User: The target is a DUF3572 domain-containing protein.

Target sequence: MRQDEAEVIGVQALGWIAAKDDLLDVFMGSSGVGLDMMRENAQDPEFLASVLDFLCLDDAWVTEFCESHDLPTDRPMRARQALPGGQQVHWT

Starting nanobody, numbered sequentially: QVQLQESGGGLVQAGGSLRLSCAASGNIDSNYFMGWYRQAPGKEREFVAGILMGYPNYADSVKGRFTISRDNAKNTVYLQMNSLKPEDTAVYYCAALDFPTFTRYWGQGTQVTVSS

In silico complex, binder last:
């Protein structure tokens, strides 16, 4: 998955969370996202990565989000892996 | 500050269509979440549709029947409501969320009544 495709999924997830007052409050409290990060840019790939990390904490959230957007349920995790701090193999 | 004004509500027969508009004052761009919520008498306000950076979200109950869109040049968000049902009867509220402050703004509401 390309990073620009993953960013779209991140924006969709952010909008889905923002639509739900209760879930938005949980995101702000549990993700450790400071107001400084939120003020930088909602389009920032590092911010969108944190949105997808939050979504993937709960299988029910992933399922509901994916159903509402007609996405396969593996898509949010695959998008997370294509964003900054995704899973990578490093040799030392 | 953002002020929101809804229009386009009214009475319509089941199966009919309406288009709601929400005009926003102030600097609103594609980075704002904008959405529609509704409240029927005796019920809690519920999410209907929202849009962020051109990407929409819909409640399951309206998916495939309602379409949200935004005209950034006019600072206006629209809700096209098709195949209306009596269950869609409610006061419809426009909302905006400012991400830098996490401040949510609400409009005054517009009544939609769908008769059978």
């Amino acid at each position: 998955m390309r990073q620009d495709e993953a960013e779209v999924i991140g924006v969709q997830a952010l909008g889905w969370i923002a639509a739900k007052d209760d879930l938005l409050d949980v995101f702000m409290g549990s993700s450790g996202v400071g107001l400084d990060m939120m003020r930088e840019n909602a389009q920032d790939p590092e911010f969108l990565a944190s949105v997808l990390d939050f979504l993937c904490l709960d299988d029910a959230w992933v399922t509901e989000f994916c159903e509402s957007h007609d996405l396969p349920t593996d898509r949010p995790m695959r998008a997370r892996q294509a964003l900054p701090g995704g899973q990578q193999v490093h040799w030392t | 500050q953002v002020q929101l004004q809804e229009s386009g509500g009214g009475l319509v027969q089941a199966g009919g269509s309406l288009r709601l508009s929400c005009a926003a004052s102030g600097n609103i761009d594609s980075n704002y979440f904008m959405g529609w919520y509704r409240q029927a008498p005796g019920k809690e306000r519920e999410f209907v549709a929202g849009i962020l950076m051109g990407y929409p979200n819909y409640a399951d109950s309206v998916k495939g029947r309602f379409t949200i869109s935004r005209d950034n040049a006019k600072n206006t968000v629209y809700l096209q409501m098709n195949s209306l049902k009596p269950e869609d009867t409610a006061v419809y509220y426009c909302a905006a969320l400012d991400f830098p402050t996490f401040t949510r703004y609400w409009g005054q509401g517009t009544q939609v009544t769908v008769s059978s």

All structures and effects of sequence changes discussed here are computed, not measured. What happens to binding with the binder's asparagine 31 to glycine and phenylalanine 99 to leucine?

Reply: Predicted binding stays level, so the parent sequence stands. Gly31 gives up only a faint touch on target Gln43. In CDR3, the smaller Leu99 keeps target Leu14 but loses Ala18.

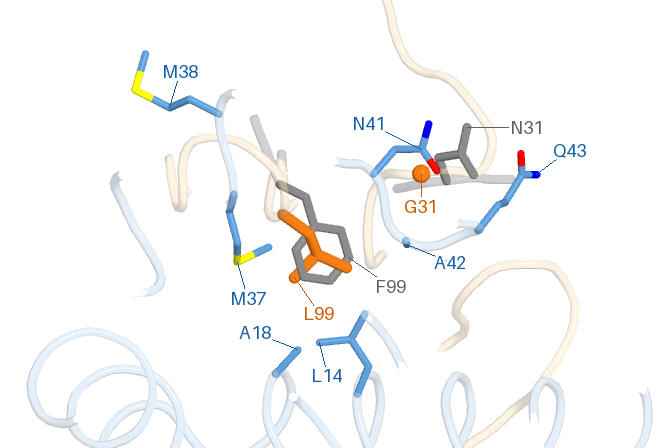
Phenylalanine 99 to leucine and asparagine 31 to glycine near target Leu14, Ala18 and Gln43, with old side chains gray, new ones orange and target residues blue. Each close-up shows one of several predicted models, with close polar atoms joined by dashes; the text goes by what most predictions agree on, which may be fewer bonds.

User: Is asparagine 57 to phenylalanine, with phenylalanine 99 to histidine, a gain or a loss?

Reply: A large predicted loss, with no reliable placement on the target. Phenylalanine cannot reproduce Asn57's hydrogen bond to target His69, and histidine brings polarity to a hydrophobic contact. Either could be responsible.

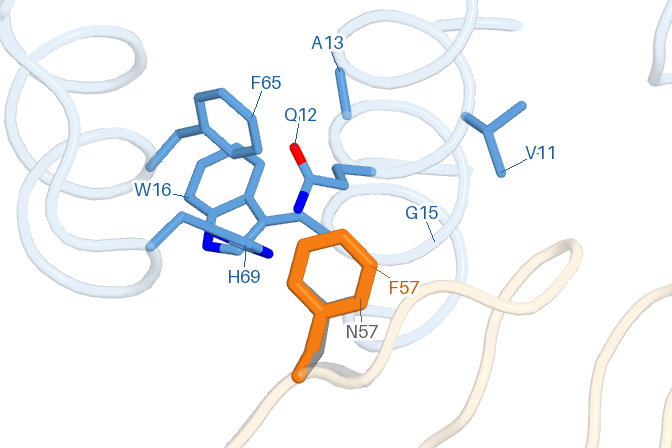
Asparagine 57 to phenylalanine, overlaid on the parent's pose near target Trp16 and His69.

User: Do methionine 53 to leucine, asparagine 57 to glutamate and proline 100 to arginine weaken binding?

Reply: No, they strengthen it in the prediction, and this becomes the parent sequence. In CDR2, Leu53 keeps methionine's contacts, while Glu57 retains target Trp16 and the His69 hydrogen bond and adds Gly15. Arg100 only brushes the target, but the binder's Ser30 now hydrogen-bonds to target Gln43. No single substitution can take the credit.

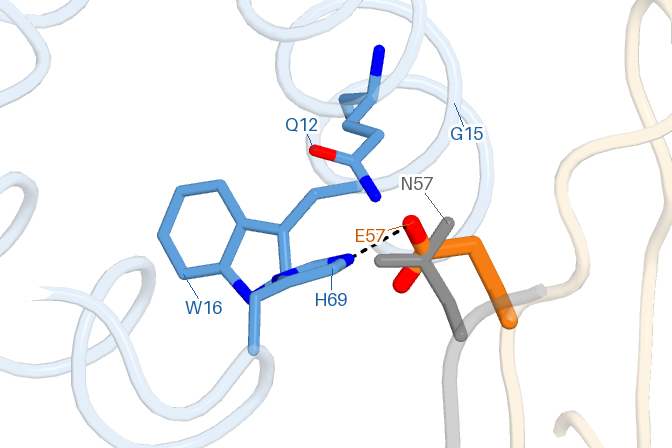
Asparagine 57 to glutamate beside target Gly15, Trp16 and His69.

User: Is the interaction reinforced by leucine 52 to phenylalanine and arginine 100 to proline?

Reply: No, it is predicted to be undermined. Phe52 covers target Val11 and Leu14, as leucine does. Pro100 gains a backbone hydrogen bond with target Arg39, but the binder's Ser30 loses its bond to Gln43.

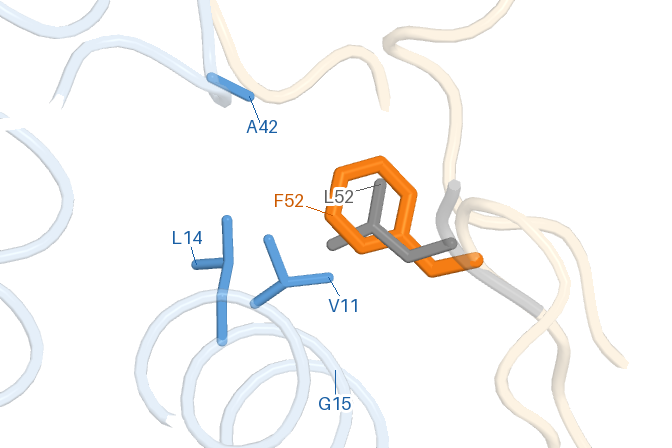
Leucine 52 to phenylalanine beside target Val11 and Leu14.

User: Does arginine 100 to proline, with threonine 101 to isoleucine, reduce the binder's hold?

Reply: Yes, the modelled hold is reduced. Pro100 rests on target Met38, while Ile101 makes no lasting contact. In CDR1, Ser30 and Asn31 lose their contacts with the target's loop.

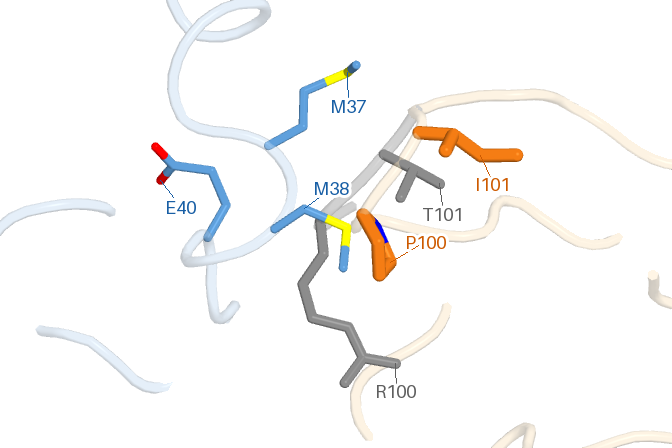
Arginine 100 to proline and threonine 101 to isoleucine near target Met38 and Glu40.

User: Do leucine 53 to methionine and arginine 100 to proline reduce affinity?

Reply: Yes, predicted affinity falls. Met53 meets the same target residues as leucine: Val11, Ala42 and Gln43. Every return to Pro100 has cost Ser30's hydrogen bond, suggesting that rigid proline changes how the binder sits.

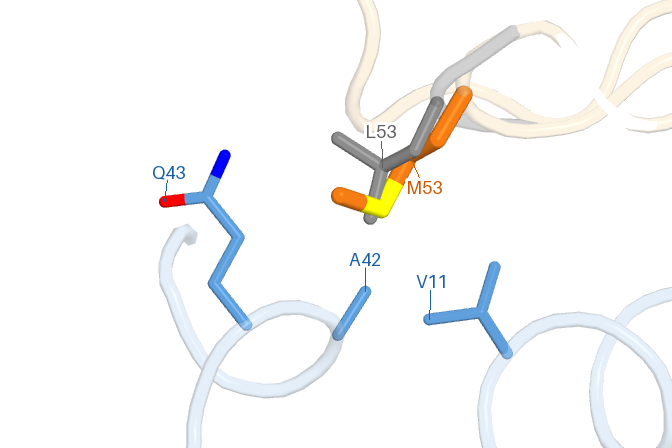
Leucine 53 to methionine beside target Val11, Ala42 and Gln43.

User: What happens with phenylalanine 33 to tyrosine and leucine 52 to methionine?

Reply: Predicted binding deteriorates. Tyr33, in CDR1, hydrogen-bonds to the backbone of target Gly15 but loses Ala19, while Met52 keeps leucine's partners. The new bond may not repay the cost of burying a hydroxyl against this helix.

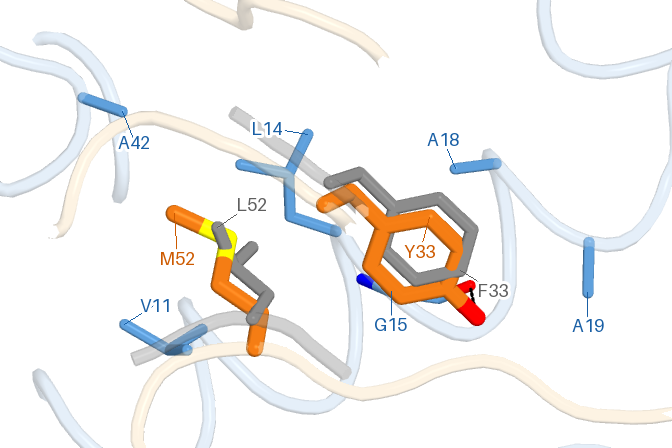
Phenylalanine 33 to tyrosine and leucine 52 to methionine near target Val11, Gly15 and Ala19.

User: Are leucine 52 to valine, tyrosine 55 to asparagine and arginine 100 to lysine a gain or a loss?

Reply: A predicted loss. Val52 no longer reaches target Leu14, Asn55 loses Val8, and Lys100 only grazes the loop. The smaller CDR2 side chains probably leave hydrophobic surface uncovered.

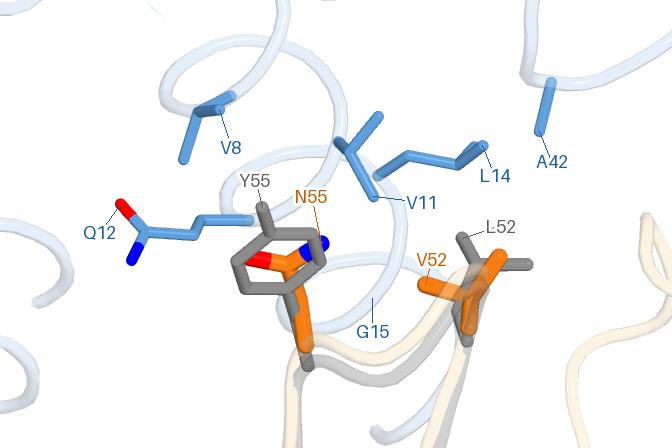
Tyrosine 55 to asparagine and leucine 52 to valine near target Val8, Val11 and Leu14.

User: Do serine 30 to aspartate and phenylalanine 102 to tyrosine weaken binding?

Reply: No, predicted binding looks unaffected, and the parent sequence stays. Asp30 loses the hydrogen bond to target Gln43, so that bond alone may matter little. Tyr102 keeps target Leu24 and Met28 and trades Phe27 for Val33.

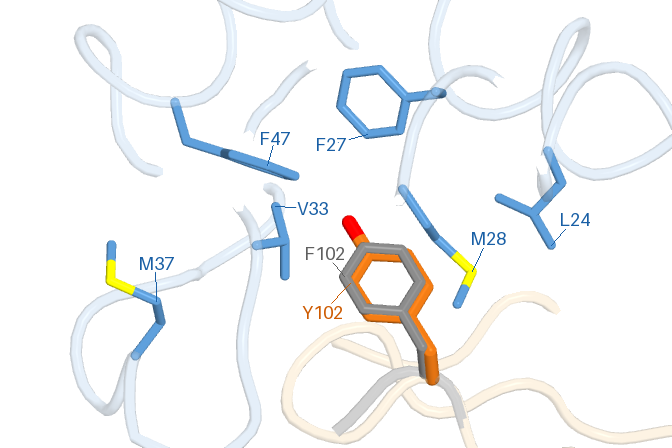
Phenylalanine 102 to tyrosine among target Leu24, Phe27, Met28 and Val33.

User: Is the interaction reinforced by leucine 52 to phenylalanine and threonine 101 to isoleucine?

Reply: Yes, it is predicted to be, and this variant becomes the parent sequence. Neither position changes partners, though the binder's Asn31 and Phe99 gain target Ala42, and Glu57 gains Ala19. The larger ring may fill the space over target Val11 and Leu14 better. Both substitutions lost when paired with Pro100, which implicates the proline.

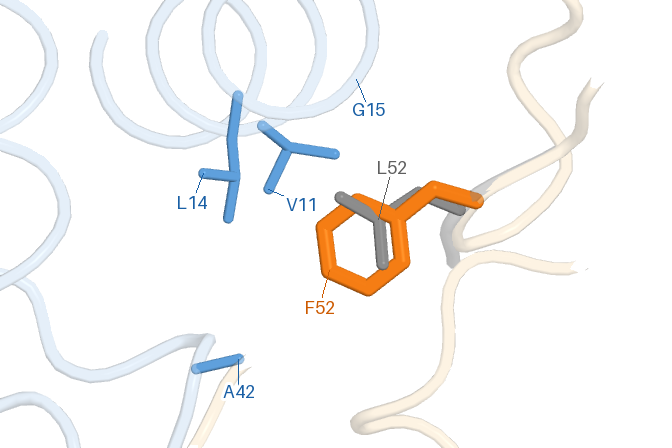
Leucine 52 to phenylalanine near target Val11, Leu14 and Ala42.

User: Do phenylalanine 33 to leucine, tyrosine 55 to isoleucine and phenylalanine 99 to tyrosine reduce the hold?

Reply: Yes, the predicted hold drops sharply, leaving no dependable pose. All three original rings lie along the target helix spanning Val8 to Ala19. Removing two and adding a hydroxyl to the third plausibly spoils that fit.

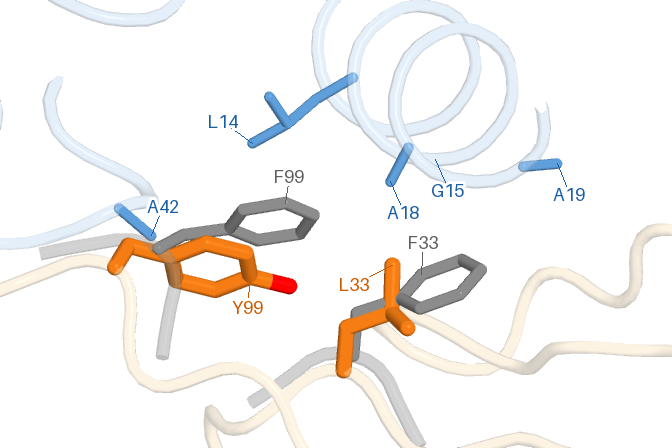
Phenylalanine 99 to tyrosine and phenylalanine 33 to leucine, overlaid on the parent's pose near target Leu14, Gly15 and Ala18.

User: Do phenylalanine 52 to leucine and arginine 100 to lysine reduce affinity?

Reply: Yes, computed affinity falls. Leu52 keeps its partners and adds target Ala42, which does not explain a loss. Lys100 leaves target Arg39 and Glu40 for Met38, so arginine's broader charged group may suit that loop better.

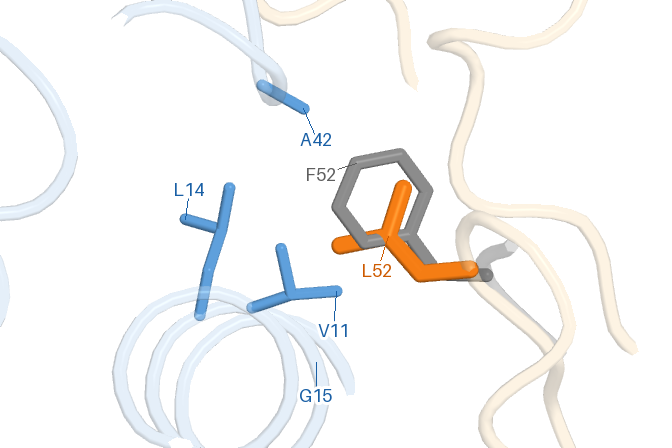
Phenylalanine 52 to leucine beside target Val11, Leu14 and Ala42.

User: What happens with leucine 53 to valine and phenylalanine 99 to leucine?

Reply: Predicted binding improves, making this the parent sequence. Val53 keeps target Val11 and Gln43, while Leu99 keeps Leu14 but loses Ala18 and Ala42. The binder's Phe52 now reaches target Gly15, so smaller neighbours may let its ring settle closer.

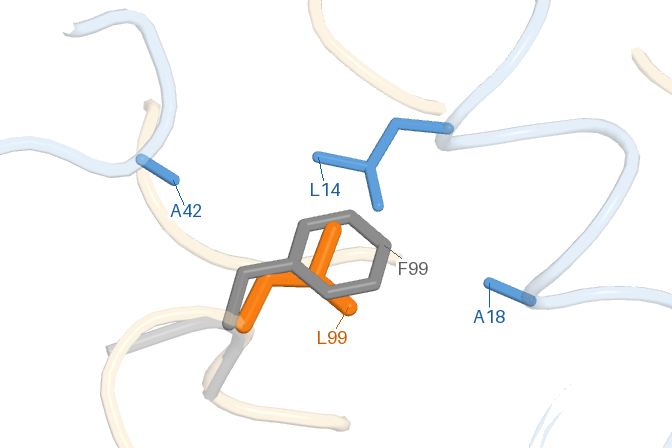
Phenylalanine 99 to leucine near target Leu14, Ala18 and Ala42.

User: Are tyrosine 55 to tryptophan, leucine 97 to methionine and phenylalanine 102 to valine a gain or a loss?

Reply: A predicted loss. Trp55 loses target Val11, Met97 remains marginal, and Val102 keeps Met28 but falls short of Leu24 and Phe27. The binder's Arg104 also loses its salt bridge to target Asp21. Thinner hydrophobic packing and the missing charge pair could both contribute.

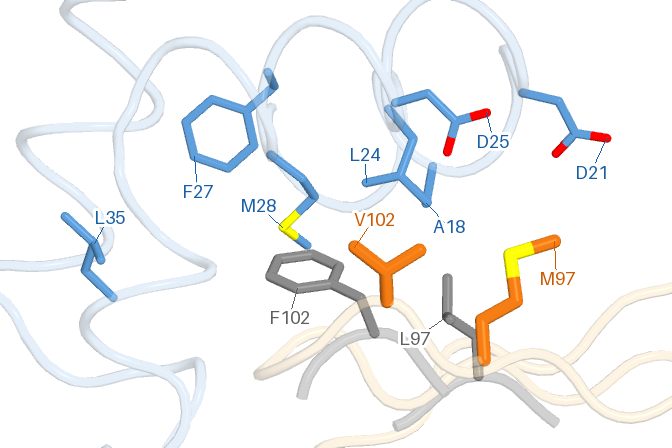
Phenylalanine 102 to valine and leucine 97 to methionine near target Asp21, Leu24, Phe27 and Met28.

User: Do asparagine 31 to leucine, valine 53 to glutamate and arginine 104 to methionine weaken binding?

Reply: Yes, severely in the prediction, with no trustworthy pose. Leucine cannot make Asn31's hydrogen bond to the target's Ala42 backbone, glutamate brings charge toward Val11, and methionine cannot form a salt bridge with Asp21. Their shares cannot be separated.

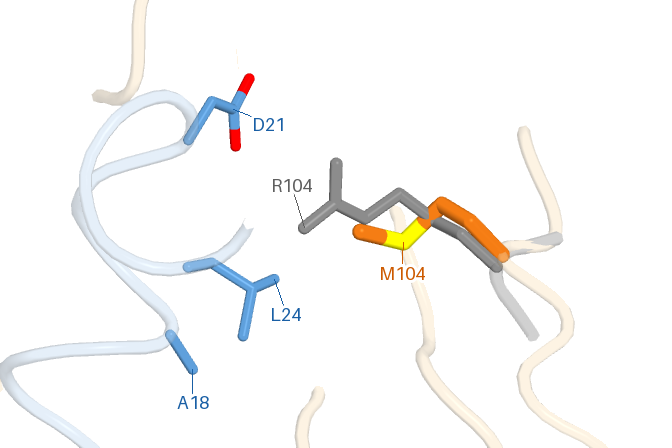
Arginine 104 to methionine, overlaid on the parent's pose near target Asp21.

User: Is the interaction reinforced by tyrosine 55 to glycine and arginine 100 to glutamate?

Reply: No, it is predicted to be greatly undermined, and the binder shifts. Gly55 forfeits target Val8, Val11 and Gln12. Glu100 loses the backbone hydrogen bond to target Arg39 and may be repelled by Glu40.

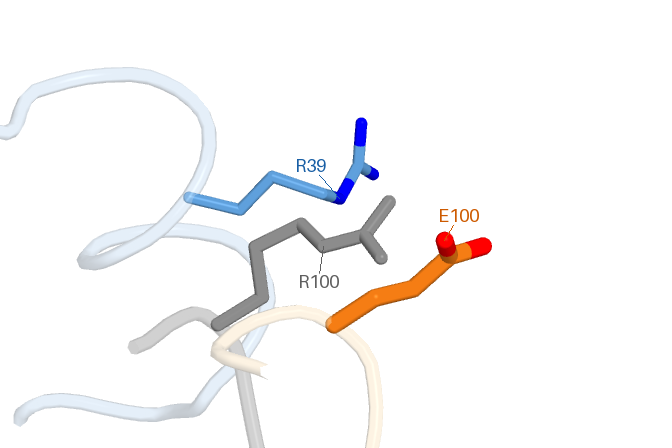
Arginine 100 to glutamate near target Arg39, with the old binder overlaid on the new pose.

User: Do phenylalanine 33 to isoleucine and glutamate 57 to tyrosine reduce the hold?

Reply: Yes, the modelled hold falls steeply, and no convincing pose emerges. Branched isoleucine may fit poorly where Phe33 covers target Gly15, Ala18 and Ala19. Tyrosine may be too bulky beside target Trp16 and His69, echoing the Phe57 variant.

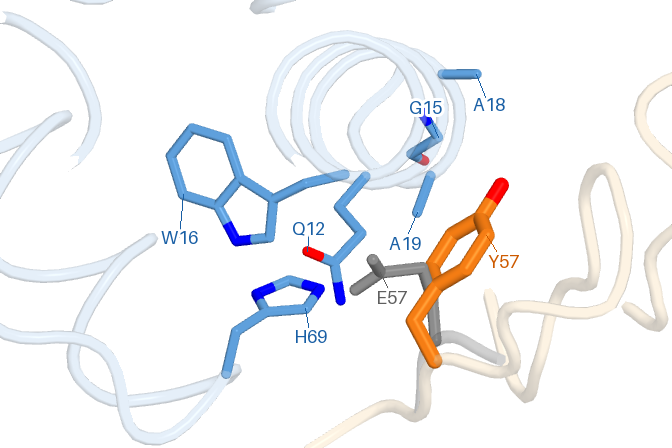
Glutamate 57 to tyrosine, overlaid on the parent's pose near target Trp16 and His69.

User: Do leucine 99 to phenylalanine and phenylalanine 102 to glycine reduce affinity?

Reply: Yes, predicted affinity declines. Phe99 regains target Ala18 and Ala42, but Gly102 all but abandons Leu24, Phe27 and Met28. Exposing that hydrophobic patch is the likely cost.

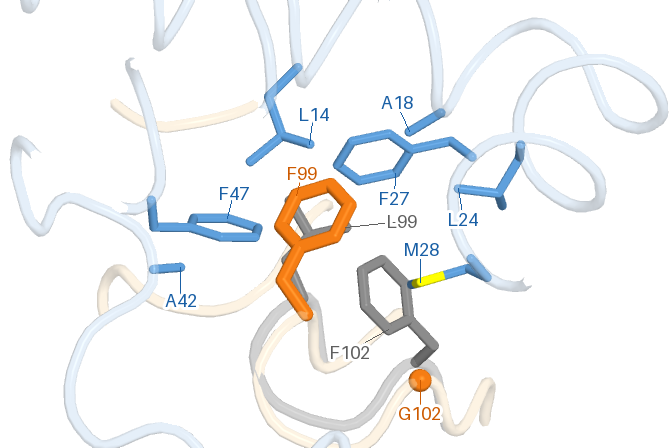
Leucine 99 to phenylalanine and phenylalanine 102 to glycine near target Ala18, Leu24, Phe27 and Met28.

User: Which design comes out best?

Reply: The variant carrying Phe52, Val53, Glu57, Leu99, Arg100 and Ile101, predicted to bind far better than the starting nanobody.

Final sequence: QVQLQESGGGLVQAGGSLRLSCAASGNIDSNYFMGWYRQAPGKEREFVAGIFVGYPEYADSVKGRFTISRDNAKNTVYLQMNSLKPEDTAVYYCAALDLRIFTRYWGQGTQVTVSS

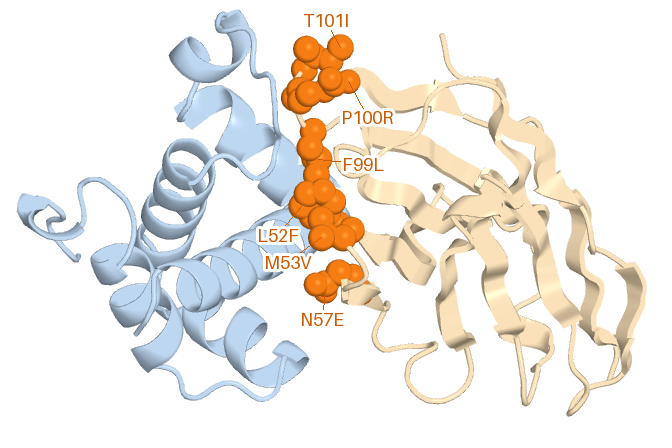
The final complex, with the target pale blue, the binder pale orange and side chains that differ from the start as orange spheres.

User: What does this target want from a binder?

Reply: The predictions favor hydrophobic cover along the target helix from Val8 to Ala19: rings at binder positions 33, 52 and 55, with compact Val53 and Leu99 alongside. They also favor a ring at 102, phenylalanine or tyrosine, over target Leu24 and Met28.

Around that core, they favor polar partners: Glu57 for target His69, Arg104 for Asp21, Asn31 for the Ala42 backbone and Arg100 along Arg39 and Glu40.

They disfavor aromatics at 57, replacing Phe33 or Tyr55, shrinking 102, and proline, lysine or glutamate at 100. Since every variant combines substitutions, these preferences are inferred from combinations.